# Side-chain changes in a minibinder against a Methanomicrobiaceae peptidase domain protein

The starting design was an 85-residue minibinder that laid two helices against a peptidase domain protein from Methanomicrobiaceae, possibly a single domain of the full protein.

Target sequence: MITCTASAQIIEEKNGYIVRSGYDVEEETGVLSMNSLASSLYSIRQGDINYHSNYVSSGKTLITYDVDWGDSDNDLGLQVVTPDGTYLGYYHDSIDGSTDGRIYLEISNPGDLSSGSWKGRVRGYSVSGTEYYDWEVIAA

Starting binder: NIPPSILRIMLAAIIALHRALSRSYRQFRKDVDAYEERKRRRGEGGEGGLTEEERRMFRRIREAYEAASAITWRIAAILRRRLNQ

Helix 1 ran along an acidic surface, presenting R19, R26 and K30 to target carboxylates, while its H18 and Y25 met nonpolar side chains. On helix 2, S69 rested against target L37 and W73 against target M34. All structures and binding effects described here came from a predictive model, with no laboratory measurement behind them.

## Step 1: R19→N/Y25→W

Binder R19 formed salt bridges with target E26, D66 and E136, close to the like-charged R102, while binder Y25 lay against target L37 and L41. The double mutation ranked lower and was dropped. The model could not place it reliably. Lost charge pairing or the bulkier ring could have been responsible.

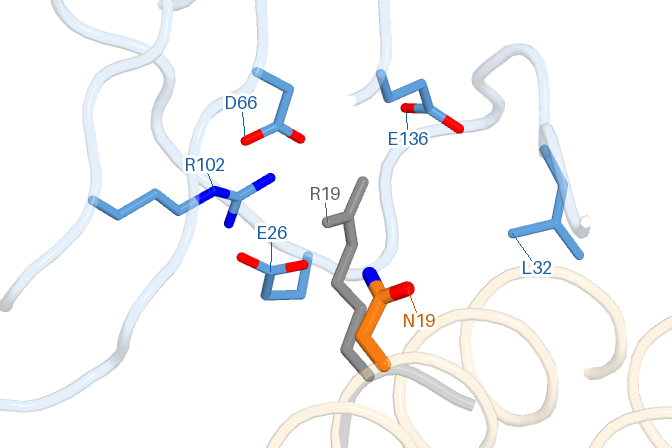
R19→N overlaid on the earlier pose, with the old side chain gray, the new one orange, and target E26, L32, D66, R102 and E136 blue. Here and below, any dashes link polar atoms that lie close in one sampled model; the text counts only contacts that most of the models share.

## Step 2: R8→H

Binder R8, early in helix 1, had no consistent partner on the target. Histidine there was predicted to impair binding, so arginine stayed. The variant's placement was uncertain, and the contacts offered no explanation.

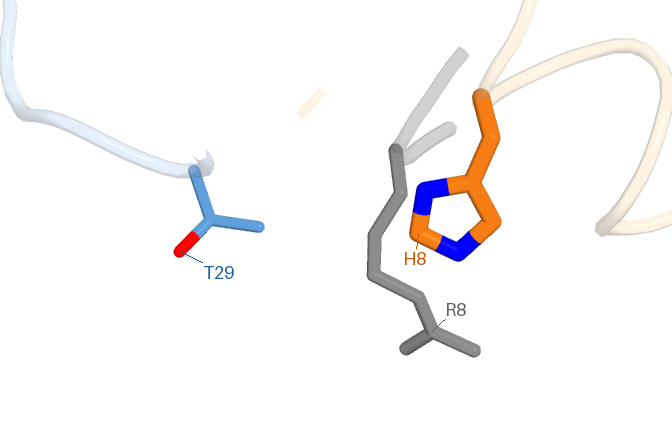
R8→H with target T29.

## Step 3: I15→Y

On helix 1, I15 only grazed target E26, G30 and L32. With tyrosine, the modelled interaction was essentially unchanged. The ring settled against target L32, apparently adding little, and was not kept.

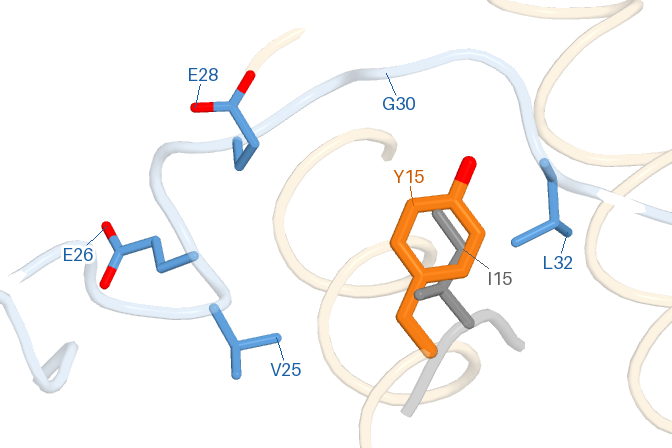
I15→Y among target V25, E26, E28, G30 and L32.

## Step 4: K30→N

Binder K30 paired with target D71 and E131 and leaned on Y132. The asparagine variant was expected to be a weaker binder and was set aside. No dependable pose emerged, but a short, neutral amide probably could not replace lysine's reach and charge.

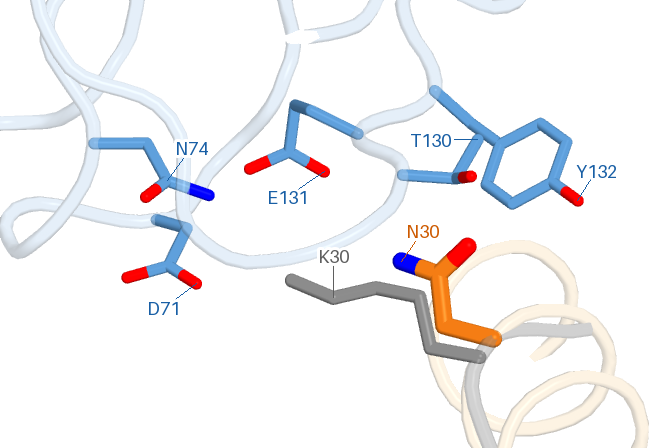
K30→N on the earlier pose, beside target D71, E131 and Y132.

## Step 5: R29→L

Binder R29, on helix 1, lay against target Y132 without forming a salt bridge. Leucine made the modelled interaction much stronger, and this variant became the working design.

L29 still touched Y132, but the binder shifted. Its W73 gained contact with target S36 and S39, while R19 lost target D66, Y25 left target L37, and R26 lost its hydrogen bond to the target W69 backbone. Leucine plausibly covered the aromatic ring without bringing along an unpaired charge, though the new seating may also have mattered.

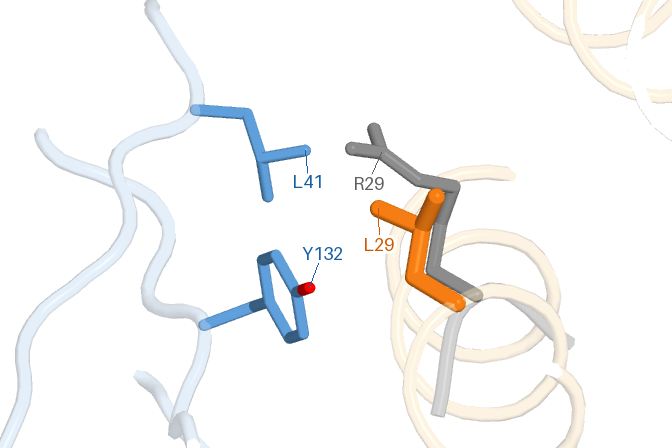
R29→L beside target L41 and Y132.

## Step 6: A77→V

A77, on binder helix 2, made no lasting target contact. Valine ranked lower than the working design and was discarded. It found no partner either, so contacts did not explain the result; valine's poorer helix-forming tendency was one possibility.

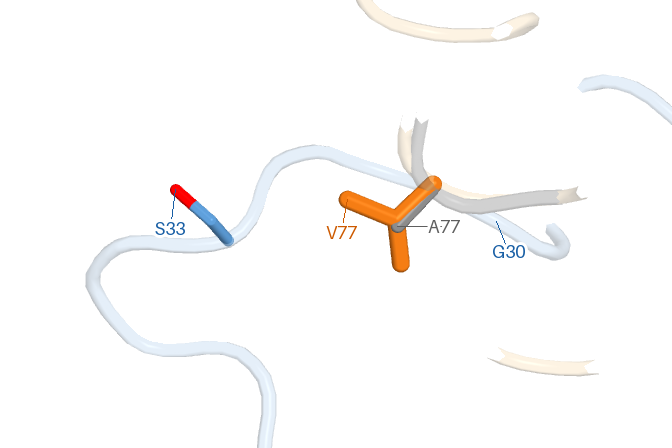
A77→V with target G30 and S33, the old binder overlaid on the new pose.

## Step 7: L29→D/K30→L

Both binder residues touched target Y132, and K30 also bridged to target D71 and E131. Replacing them was predicted to impair binding severely, and neither change was kept. The variant had no reliable placement. Adding a carboxylate and removing a positive charge near an acidic patch could each have hurt.

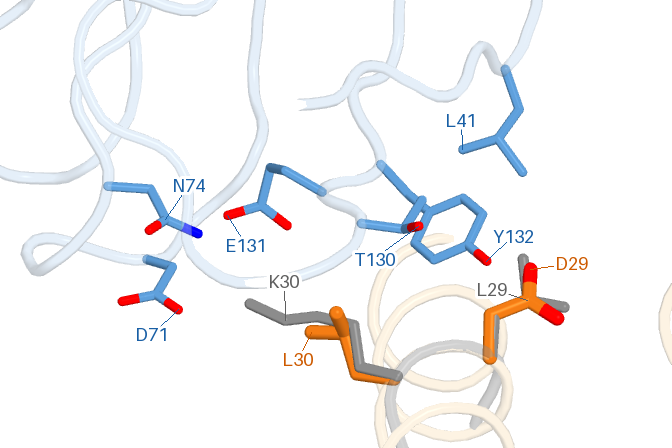
L29→D/K30→L on the earlier pose, near target L41, D71, E131 and Y132.

## Step 8: K30→L/D33→I

Binder D33 touched and hydrogen-bonded to target Y132, one helical turn from K30 and its salt bridges. This pair ranked far lower, leaving the working design unchanged. The model settled on no clear pose. Nonpolar side chains could supply neither the salt bridges nor the hydrogen bond, a likely cause of the drop.

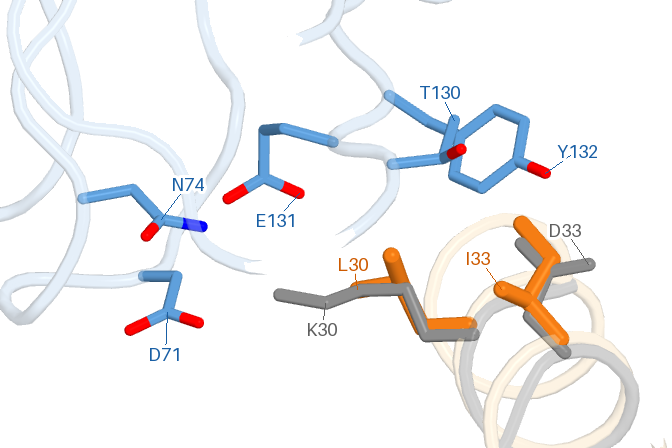
K30→L/D33→I on the earlier pose, near target D71, E131 and Y132.

## Step 9: W73→F

In the working design, W73 on helix 2 rested on target S36 and S39. The phenylalanine variant was expected to be a much weaker binder, so tryptophan remained. F73 met target M34 in a shifted pose, where binder Y25 regained target L37 and binder R19 lost target E136. The larger indole may have been needed to hold the favorable seating.

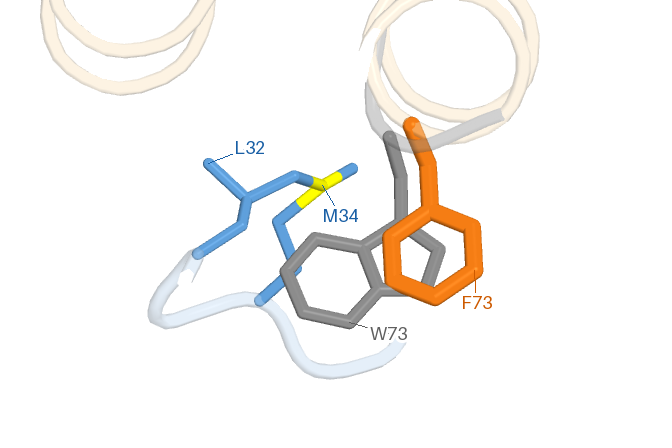
W73→F near target L32 and M34, with the old binder superposed on the new pose.

## Step 10: L29→M/D33→S

Binder L29 and D33 both lay against target Y132, with D33 adding a hydrogen bond. The modelled interaction got weaker, and the pair was dropped.

M29 kept the ring contact, whereas S33 kept only the hydrogen bond. Binder K30 gained packing against target E131, and W73 lost target S39. A looser fit around Y132 seemed plausible, although neither mutation was tested alone.

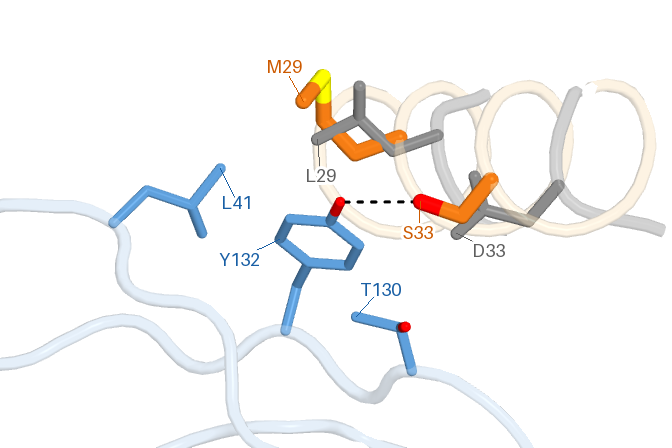
L29→M/D33→S with target L41, T130 and Y132.

## Step 11: A76→R/R80→V

On helix 2, A76 had no regular partner and R80 only brushed target V31 and M34. Together the mutations were predicted to improve binding, and both entered the working design.

R76 formed a salt bridge with target E136, which binder R19 gave up, and V80 nestled against target M34. Binder R26 also recovered its hydrogen bond to the target W69 backbone. Each new side chain appeared to suit its surroundings, one acidic and one nonpolar, but their shares of the gain could not be separated.

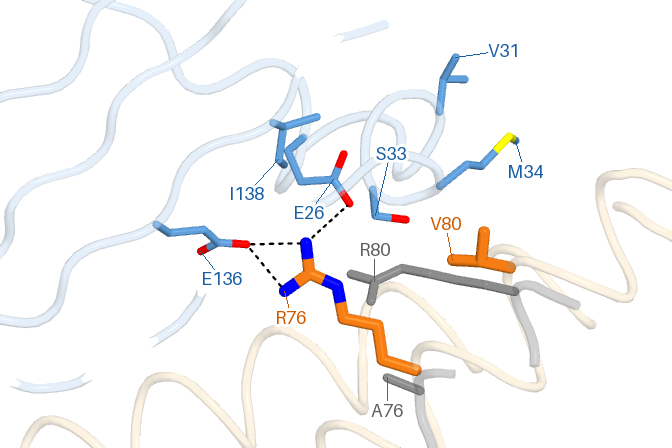
A76→R/R80→V facing target V31, M34 and E136.

## Step 12: L29→K/K30→R

Binder L29 and K30 still flanked target Y132, with K30 paired to target D71 and E131. The variant ranked far lower and was not adopted. Its placement was unresolved. Restoring a charge at position 29 may have undone leucine's benefit, and arginine may have fitted position 30 poorly despite preserving its charge.

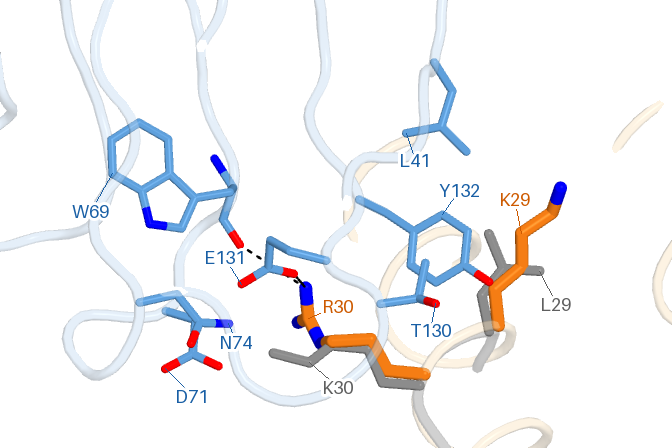
L29→K/K30→R near target D71, E131 and Y132.

## Step 13: R19→Y/K30→L

Binder R19 now paired with target D24 and D66, still near R102, while binder K30 held its contacts with target D71, E131 and Y132. The modelled interaction became much weaker, so both original residues stayed. No trustworthy pose was found, perhaps because the helix had lost positive charge at separate acidic sites.

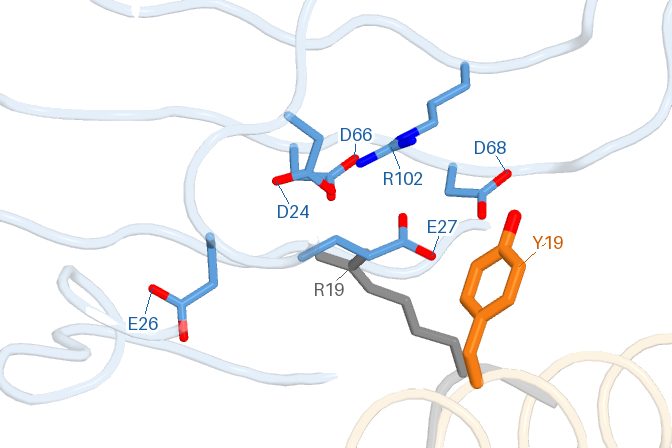
R19→Y on the earlier pose, among target D24, E26, D66 and R102.

## Step 14: R26→N/W73→S

Binder R26 sat among target L41, D68, W69, Y132 and Y133, forming salt bridges with D68 and D134 and hydrogen bonds to the D68 and W69 backbone. Binder W73 covered target S36 and S39. This combination was expected to be a far weaker binder and was discarded. It could not be positioned with confidence. Shrinking both side chains probably removed support from both helices.

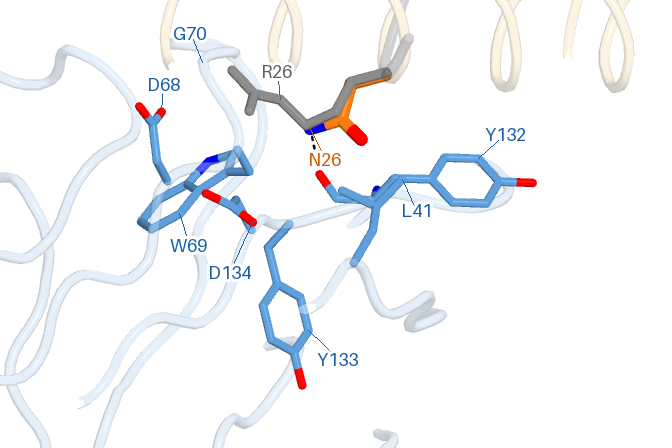
R26→N amid target L41, D68, W69, Y132, Y133 and D134.

## Step 15: A20→D/S24→A

Neither A20 nor S24 on helix 1 consistently reached the target. The variant ranked about level with the working design and was not carried forward. The new residues also stayed out of contact, which may explain the tolerance. Elsewhere, binder S22 gained a hydrogen bond to target D134 and R23 a salt bridge to target D68, while R26 lost its bond to the target W69 backbone.

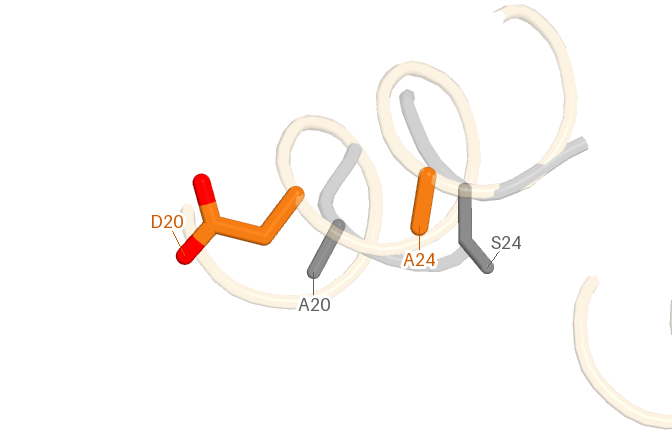
A20→D/S24→A, with no target residue near enough to draw.

## Step 16: S22→R/N84→R

S22 on helix 1 made only glancing contact with target D134, as did N84 on helix 2 with target M34. The double mutation ranked higher and became the working design.

R22 lay along target D134 and formed a salt bridge with it, whereas R84 merely skimmed target V31, L32, M34 and N35. The new charge pair offered a plausible explanation, but no variant isolated either arginine.

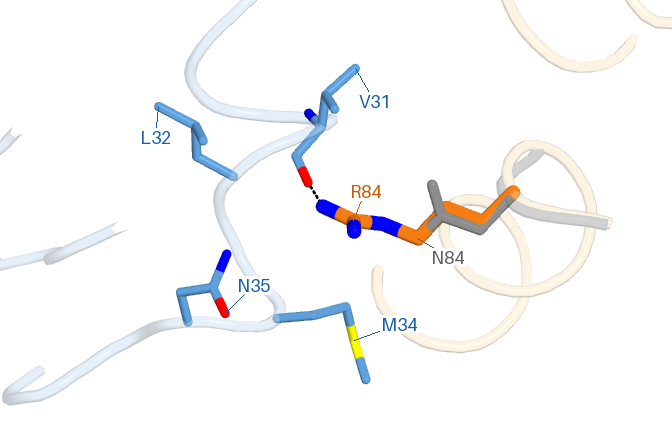
N84→R near target V31, L32, M34 and N35, with the old binder placed on the new pose.

## Step 17: L29→K/V80→E

Binder L29 touched target Y132, and binder V80 sat against target V31 and M34. Introducing charges at both was predicted to impair binding greatly, and the pair was rejected. The pose moved, with K29 still touching Y132 but E80 holding no stable contact. Both sites likely preferred nonpolar partners.

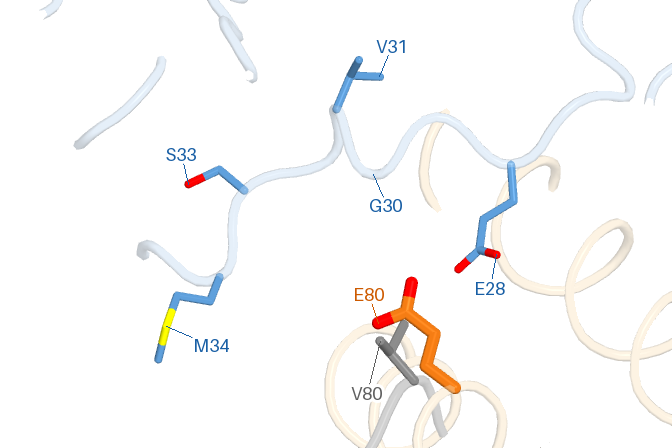
V80→E with target E28, V31 and M34.

## The best design and what the predictions favor

The design from step 16 was the best overall and ranked far higher than the start. It carried S22→R/R29→L/A76→R/R80→V/N84→R, and its interface was modelled with confidence.

Final binder: NIPPSILRIMLAAIIALHRALRRSYRQFLKDVDAYEERKRRRGEGGEGGLTEEERRMFRRIREAYEAASAITWRIRAILVRRLRQ

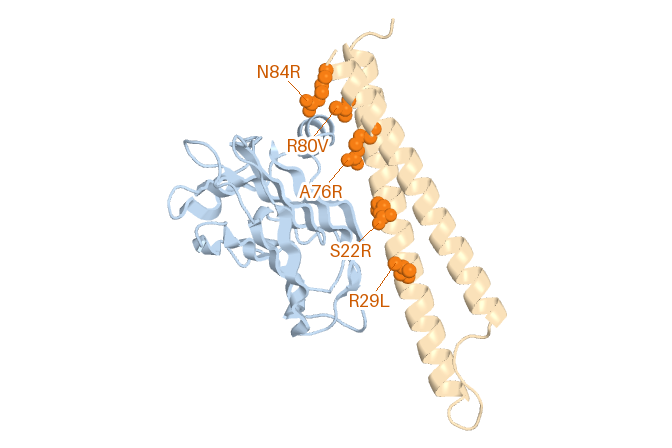
The final complex, with the target pale blue, the binder pale orange and side chains that differ from the start as orange spheres.

The predictions favor long, positively charged side chains placed opposite the target's carboxylates. In the final model, binder R19 paired with target E26, R22 with D134, R26 with D68 and D134, K30 with E131, and R76 with E136. Of these binder positions, only 30 was tested alone.

They also favor nonpolar contacts between and beside those charges: binder L29 on target Y132, Y25 on L41, and V80 on V31 and M34. Binder D33 added a hydrogen bond to target Y132, and the large ring of binder W73 rested on target S36 and E136.

The predictions argue against charge at binder position 29, neutral residues at 30 and smaller side chains at 73. Less directly, they discourage removing the arginines at 19 and 26 or placing an acid at 80. Even positions without steady contacts, such as 8 and 77, deserve care.